# A minibinder against a Hymenobacteraceae STAS/SEC14 domain protein

The target was a STAS/SEC14 domain-containing protein from Hymenobacteraceae, possibly a single domain of a longer chain. Its partner was a 90-residue minibinder. All structures and binding outcomes described here were computed, and none was measured.

Target sequence: MLAQEQSTVLQFGQASLRLVYDAKNGWIYGDWIGVHSLNSIQKGMNTLLEWIQQTGASKYLSDNTNIVGGWNTANEWLADVWTPLAVDAGMRYVAHVLAPGIFGQMSMEALEPQINNMVTLQLFDSIEDAQHWLSEQ

Starting binder sequence: SVEKLKEKILDLLKKLEEEYEKEPDGKEQKKEAKKYKKMVKKALKAGDYIKVGELLQKFFDEYEPDMTPEPDLIVYEAVKALDEIAALLQ

A model of the two together, with the target as the first chain:
Amino acid sequence: MLAQEQSTVLQFGQASLRLVYDAKNGWIYGDWIGVHSLNSIQKGMNTLLEWIQQTGASKYLSDNTNIVGGWNTANEWLADVWTPLAVDAGMRYVAHVLAPGIFGQMSMEALEPQINNMVTLQLFDSIEDAQHWLSEQ
Amino acid sequence: SVEKLKEKILDLLKKLEEEYEKEPDGKEQKKEAKKYKKMVKKALKAGDYIKVGELLQKFFDEYEPDMTPEPDLIVYEAVKALDEIAALLQ
Repeated sequence: MLAQEQSTVLQFGQASLRLVYDAKNGWIYGDWIGVHSLNSIQKGMNTLLEWIQQTGASKYLSDNTNIVGGWNTANEWLADVWTPLAVDAGMRYVAHVLAPGIFGQMSMEALEPQINNMVTLQLFDSIEDAQHWLSEQ
Repeated sequence: SVEKLKEKILDLLKKLEEEYEKEPDGKEQKKEAKKYKKMVKKALKAGDYIKVGELLQKFFDEYEPDMTPEPDLIVYEAVKALDEIAALLQ
């Protein structure tokens, strides 16, 4: 059976988000690049939400390998607004590949306890481990 | 070195002021960049890199340039230099 991949790139100056619907594996992949602001995170995450709604995907692979700096100022919105909407749209499983820098890691560590009662979330140091885990869900 | 990266961050924030001065509507951004540079300088002197990160995040969230790529790239380089400081201190 042939699988069709879809992708787009959202550009926010030096920052970007590449979204890929991985039809073979049945998940959405997000590649977060550069220094993100509250505004760019909200725009990127709202496009992701549209993709969850359109595809019915329950699995999201969040890749922060290329992110720079932290994003802790977005955590309240991510936890209180975005995640409930994504769960209502059918999201169940999130594999998150951690940023290489401490500020990105601290942002995710602060977010995790706020959302782990709504989704099944696992943190990884490598995309390969994240993909393997997500494929089993 | 950590000291060179601290100097780089402050030099970048000075350049940010200069870039906003070039913009016809950049006076508010220049004023705030100058204010944040002073706060960042104090935090760097204290070795409070968490505070530096918070200050840069708040500035970028509030004053993200929509139309001019130069201030955006300067903020990117400042945040990147902060990440490098943290990596050297691990």

The site consisted largely of target loops, around Q14, V35 to S37 and V68 to G70, bordered by helical residues including L38, N39, T73, I102, F103 and M106. The binder faced it with helices 3 and 4. Each mutant was compared with the parent sequence, meaning the best design up to that point.

## Helix 3 and the target's V35 to L38 segment

The first mutant, F60E with K80W, was a far poorer predicted binder. The binder's F60 had lain across target V35, H36 and S37, whereas glutamate kept only S37. W80 made fuller contact with target V68 than lysine had, but binder Y76 lost that residue and binder D61 lost its hydrogen bond to target T73. Trading a broad ring for a charge may have cost packing, though either swap could have been responsible.

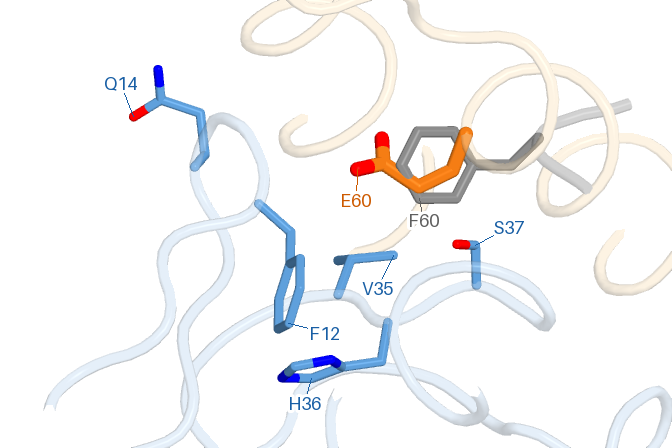
F60E beside target Q14, V35, H36 and S37, with the old side chain gray, the new one orange and target residues blue. Only one of the repeated predictions is pictured each time, with dashes for its possible hydrogen bonds; the text follows the consensus of the predictions, so the two can differ.

With D61E alone, predicted affinity decreased sharply. Aspartate had touched target L38 and hydrogen-bonded to its backbone and to T73. Glutamate preserved all this and added contact with S37, while binder F60 slipped off H36. The contacts hardly explained so large a loss, but the longer side chain may have fitted this spot less comfortably.

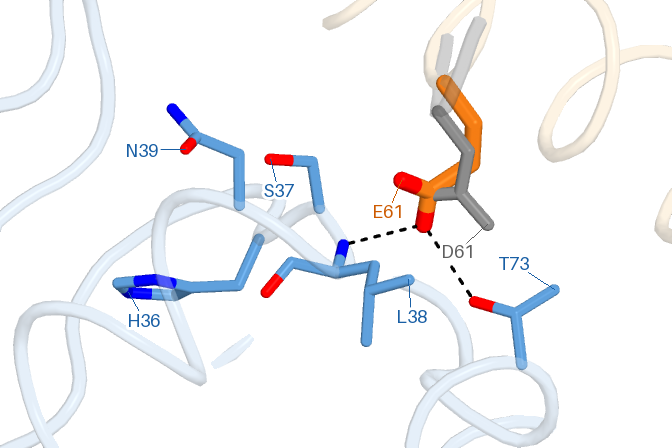
D61E beside target S37, L38 and T73.

## Helix 4 and the surface around F103

For D83E with A86V, predicted affinity was higher. Glutamate retained the aspartate's hydrogen bond to the backbone of target G69 and also reached F103. Valine settled against target I102 and F103, which alanine had only grazed. Each swap added a little carbon beside a hydrophobic patch, plausibly burying more of it, and the pair entered the parent sequence together.

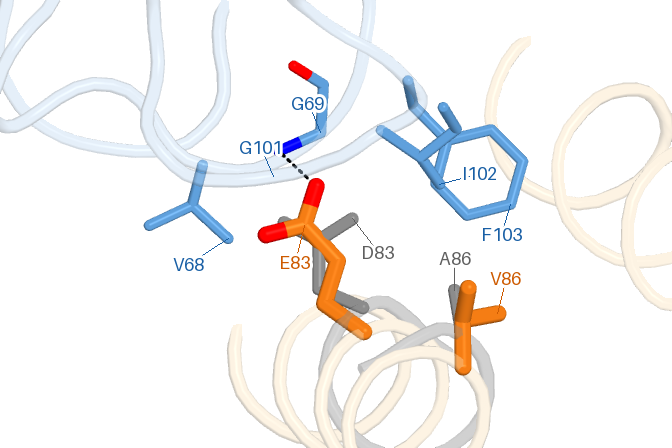
D83E and A86V beside target G69, I102 and F103.

E64K with E83L gave a much poorer predicted binder, which could not be placed reliably on the target. In the parent sequence, E64 had hydrogen-bonded to target N39 and E83 to the G69 backbone. Lysine reverses the charge and leucine has no polar side-chain group, so the loss of either acceptor might have mattered.

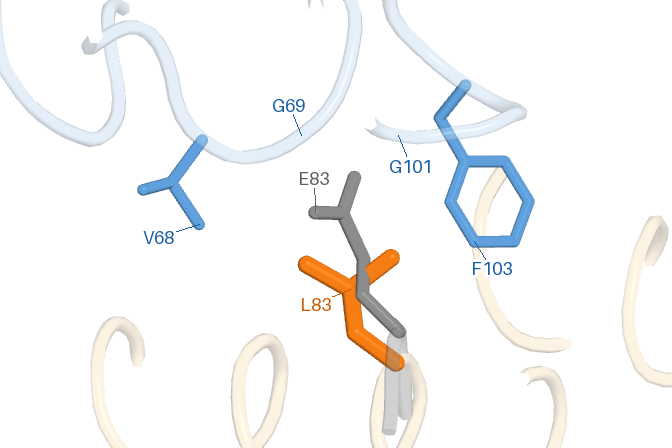
E83L beside target V68, G69, G101 and F103.

## Around target V68 and T73

Predicted affinity decreased with K80T. The lysine had rested against target V68, and threonine scarcely reached it. Lysine's long hydrocarbon stem can serve as a packing surface, which the shorter residue probably could not replace in this setting.

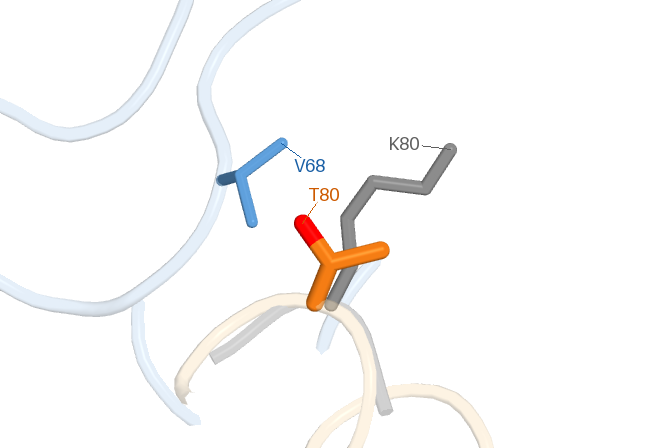
K80T beside target V68.

D61S with Y76F was a poorer predicted binder. Serine maintained the hydrogen bonds to the target's L38 backbone and T73 but gave up packing against L38. Phenylalanine covered target Q14, V35 and V68 as tyrosine had, although binder K80 lost contact with V68. Thinner packing was a possible cause, but the swaps could not be judged separately.

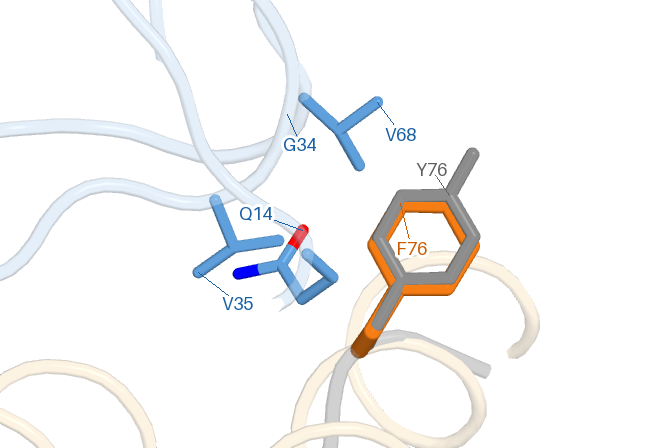
Y76F beside target Q14, V35 and V68.

When Q57I was combined with K80Y, predicted affinity was much lower. Glutamine had hydrogen-bonded to the backbone of target H36 and leaned on T73, whereas isoleucine only brushed V35, G70 and T73. Tyrosine made little contact with target V68, and binder D72 lost its bond to the Q14 backbone. Neither replacement seemed to offer enough packing to repay what was removed.

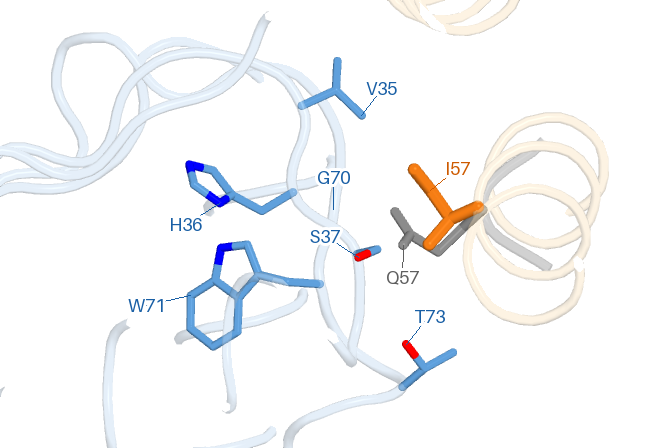
Q57I beside target V35, H36, G70 and T73.

Q57L with E83P caused a steep decrease in predicted affinity and left no trustworthy binding arrangement. Leucine could not reproduce glutamine's bond to target H36, nor proline the glutamate's bond to G69. Proline also lacks the backbone NH that a helix relies on, so it may have distorted helix 4.

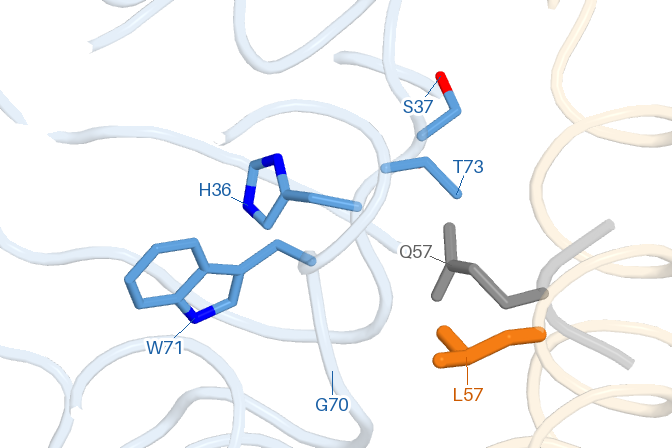
Q57L, laid onto the earlier design's pose, beside target H36, G70 and T73.

## The L38 backbone and the M106 edge

On its own, D61Y made a far poorer predicted binder. The ring still touched target L38, but the hydrogen bonds to the L38 backbone and T73 disappeared, and binder F60 again left H36. Together with D61E, this suggested a position suited to a short polar side chain and intolerant of extra length.

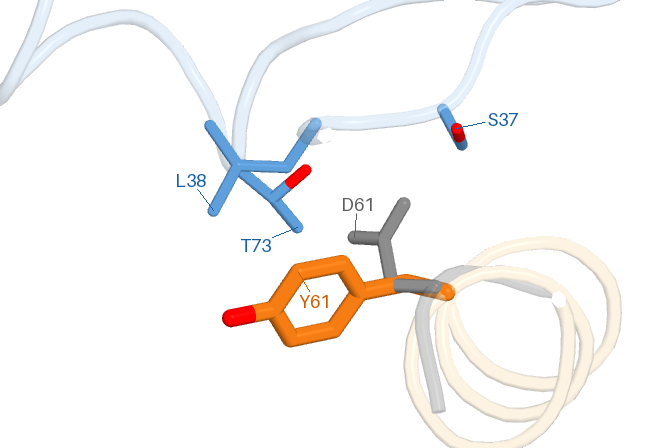
D61Y beside target S37, L38 and T73.

Predicted affinity was also far lower for I50V with D61E, and the binder's placement was uncertain. Valine shortened the side chain that had met target M106. Because D61E had been heavily penalized alone, this mutant revealed little about position 50.

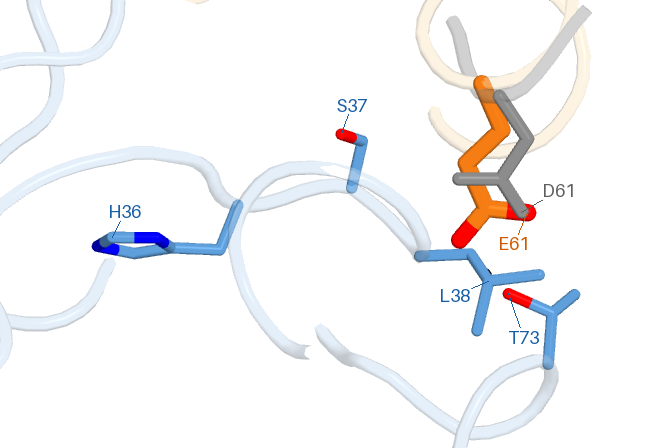
D61E beside target H36, S37, L38 and T73.

## The G69 backbone and its neighbours

Y49F with E83P lowered predicted affinity greatly, and no dependable complex emerged. Binder Y49 had only skimmed target F103, while E83 had both packed against it and bonded to the G69 backbone. Proline within the helix was a natural suspect, although removal of the tyrosine hydroxyl could not be cleared.

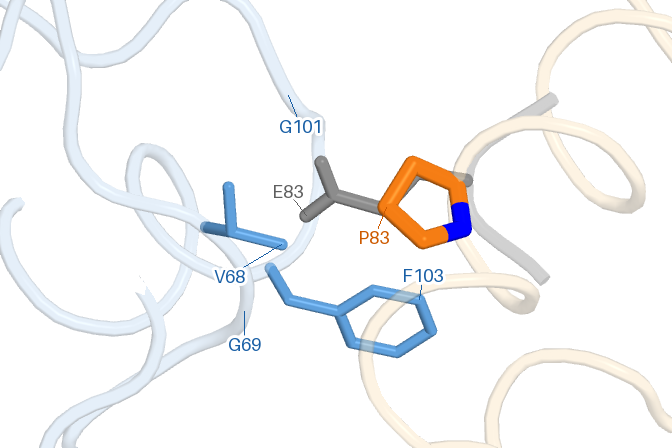
E83P beside target G69, G101 and F103.

## The target's F12 to Q14 segment and V35

With Y76K, predicted affinity increased. Tyrosine had covered target Q14, V35 and V68. Lysine kept V35 and hydrogen-bonded to the backbone of F12, where a carbonyl could accept from its amino group. Binder P65 and L73 gained contact with target N39 and Q14, respectively, while V79 and K80 left V68 and D72 lost its bond to Q14. The new backbone bond and this resettling may have outweighed the losses, and K76 joined the parent sequence.

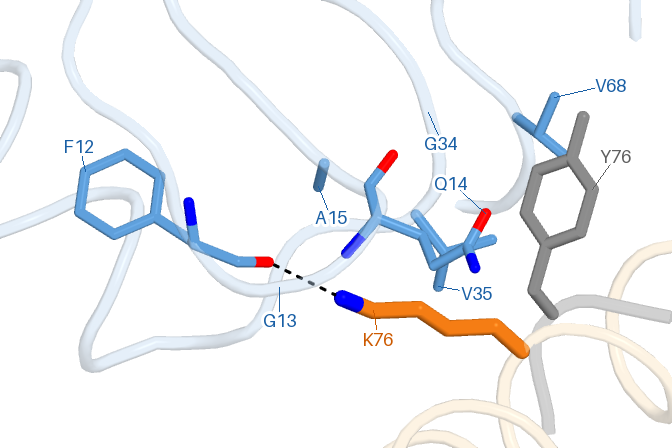
Y76K beside target F12, Q14, V35 and V68.

F60Y with K76F was a better predicted binder. Tyrosine preserved the ring's coverage of target V35, H36 and S37 and added a hydrogen bond to Q14. Phenylalanine surrendered the F12 bond but lay against Q14, V35 and V68. Binder D72 regained the Q14 backbone and V79 regained V68. Aromatic packing and polar bonding apparently worked well together here, and both swaps were carried into the parent sequence without their shares being resolved.

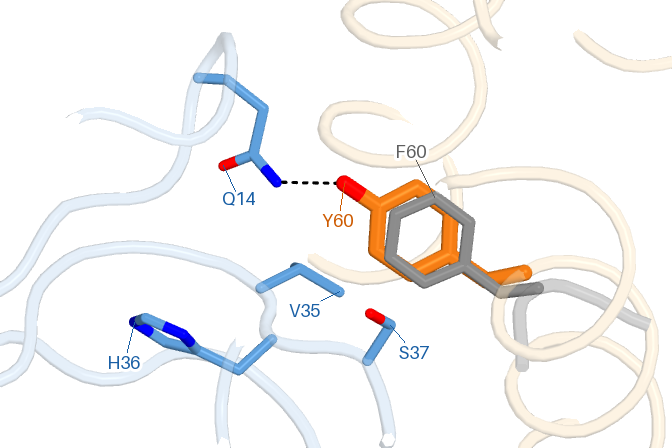
F60Y beside target Q14, V35, H36 and S37.

Y49F with Y60F brought a large decrease in predicted affinity. Position 49 remained marginal to target F103. F60 kept the ring contacts but lost the bond to target Q14, and binder P65 parted from N39. This was consistent with a useful hydroxyl at position 60, although Y49 could have had a role not visible at the interface.

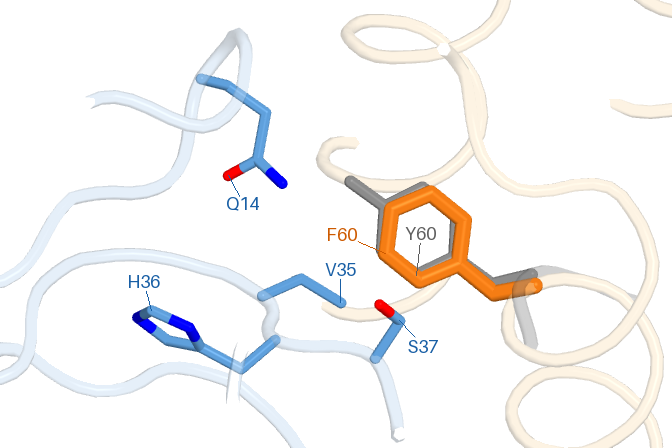
Y60F beside target Q14, V35, H36 and S37.

Predicted affinity was about the same for I50F with F76Q, so the parent sequence stood. F50 extended the isoleucine's contact with target M106 to I102 and F103. Q76 stayed against target Q14 and V35 and bonded to the V35 backbone, but lost V68, while binder Y60 lost its bond to Q14. Gains and losses may have cancelled.

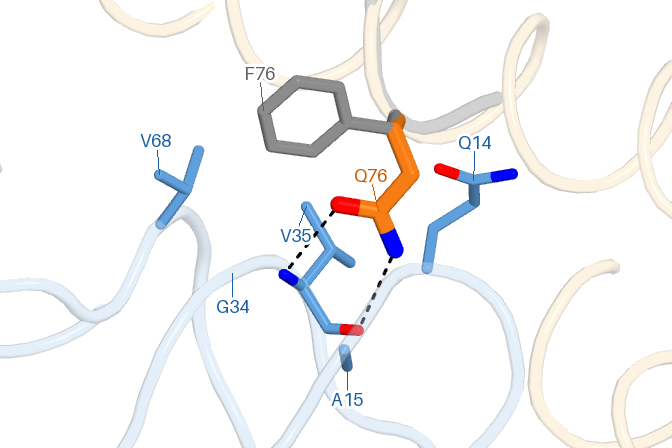
F76Q beside target Q14, V35 and V68.

## The rim of the interface

L73F with Q90E left predicted affinity essentially unchanged and was not retained. Leucine had only grazed target Q14, and phenylalanine found no consistent partner. Position 90, at the binder's C terminus, brushed target I102 as either residue. Both positions probably lay too far out to contribute much.

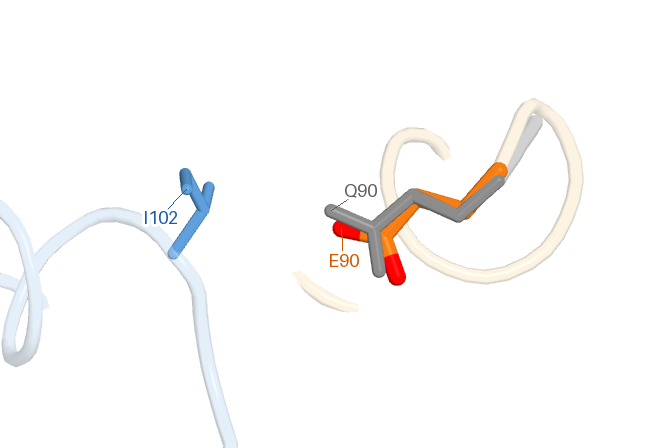
Q90E beside target I102.

## From target T73 to F103

Q57D with F76L was a much poorer predicted binder and docked differently. Q57 had rested on target T73, but D57 lay against G101 and F103 and bonded to the backbone of I102 and F103. L76 met F103 in place of Q14, V35 and V68. These contacts belonged to another binding arrangement, so they said little about the fit of either swap in the original one.

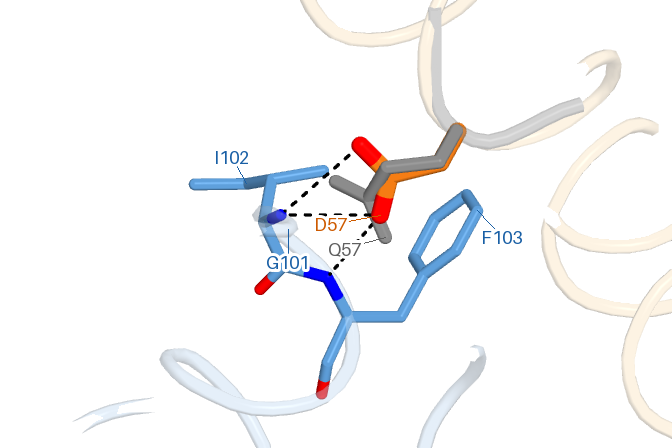
Q57D beside target G101, I102 and F103, with the old binder laid onto the new pose.

For Q57N with E64L, predicted affinity was far lower. Asparagine exchanged contact with target T73 for a bond to the G70 backbone. E64 had hydrogen-bonded to target S37 and N39, whereas leucine made no lasting contact, and binder P65 also lost N39. That polar patch probably suited a carboxylate better than a hydrocarbon, though the shortening at position 57 may have contributed.

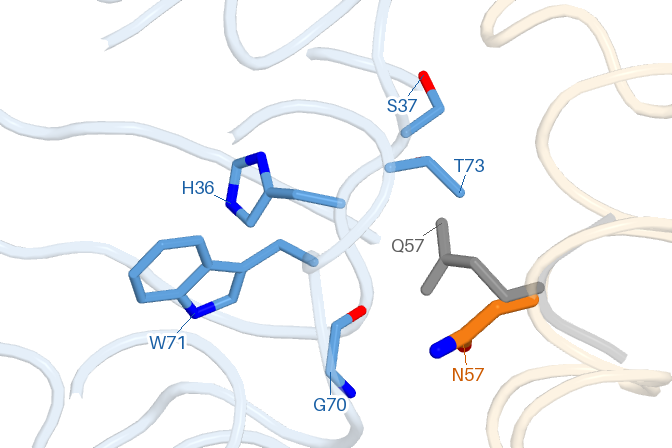
Q57N beside target H36, G70 and T73.

L82W with E83Y decreased predicted affinity severely, leaving the binder without a credible position on the target. L82 had packed against target F103, and E83 had touched G101 and F103 while bonding to the G69 backbone. Adjacent large rings may have crowded this surface as well as removing the carboxylate.

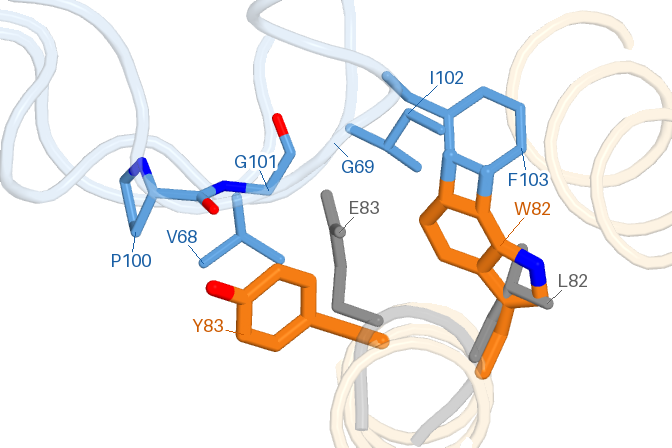
L82W and E83Y beside target G69, G101 and F103.

## What the target asked of a binder

The best design was the parent sequence established by F60Y with K76F. It differed from the start by F60Y, Y76F, D83E and A86V, had far higher predicted affinity, and formed a confidently modelled interface.

Final binder sequence: SVEKLKEKILDLLKKLEEEYEKEPDGKEQKKEAKKYKKMVKKALKAGDYIKVGELLQKFYDEYEPDMTPEPDLIVFEAVKALEEIVALLQ

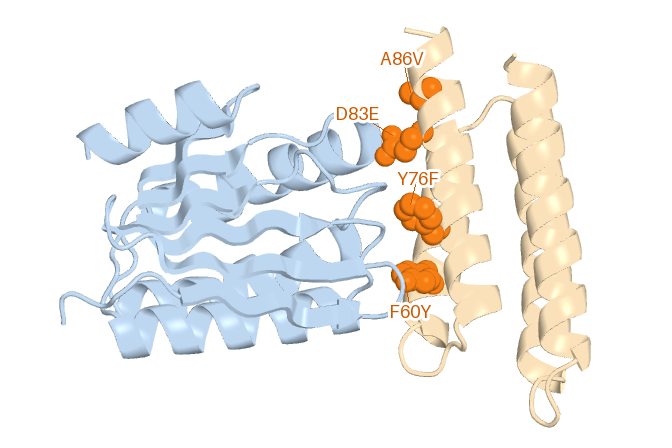
The final complex, with the target pale blue, the binder pale orange and side chains that differ from the start as orange spheres.

On helix 3, the predictions favored tyrosine at binder position 60, covering target V35 to S37 and bonding to Q14. They favored aspartate at 61 for the L38 backbone and T73, and glutamate at 64 for S37 and N39. Glutamine at 57, against T73, was never bettered, though it was only replaced alongside other swaps. Position 50 supplied a hydrophobic contact with M106.

On helix 4, the favored design held the target's Q14 backbone with D72 and covered V35 and V68 with F76 and V79. Position 76 allowed some variety, since lysine and glutamine also appeared in well-predicted designs, each making a backbone bond. Glutamate at 83 bonded to G69, while the moderately sized L82 lay against F103 and V86 against both I102 and F103.

The predictions argued most directly against lengthening D61 or shortening K80 to threonine. Paired swaps also cautioned against proline in helix 4, large rings at 82 and 83, and removing the carboxylates at 64 and 83. Overall, they favored closely sized polar groups for the target's exposed backbone, with hydrophobic cover over V35, V68, I102 and F103.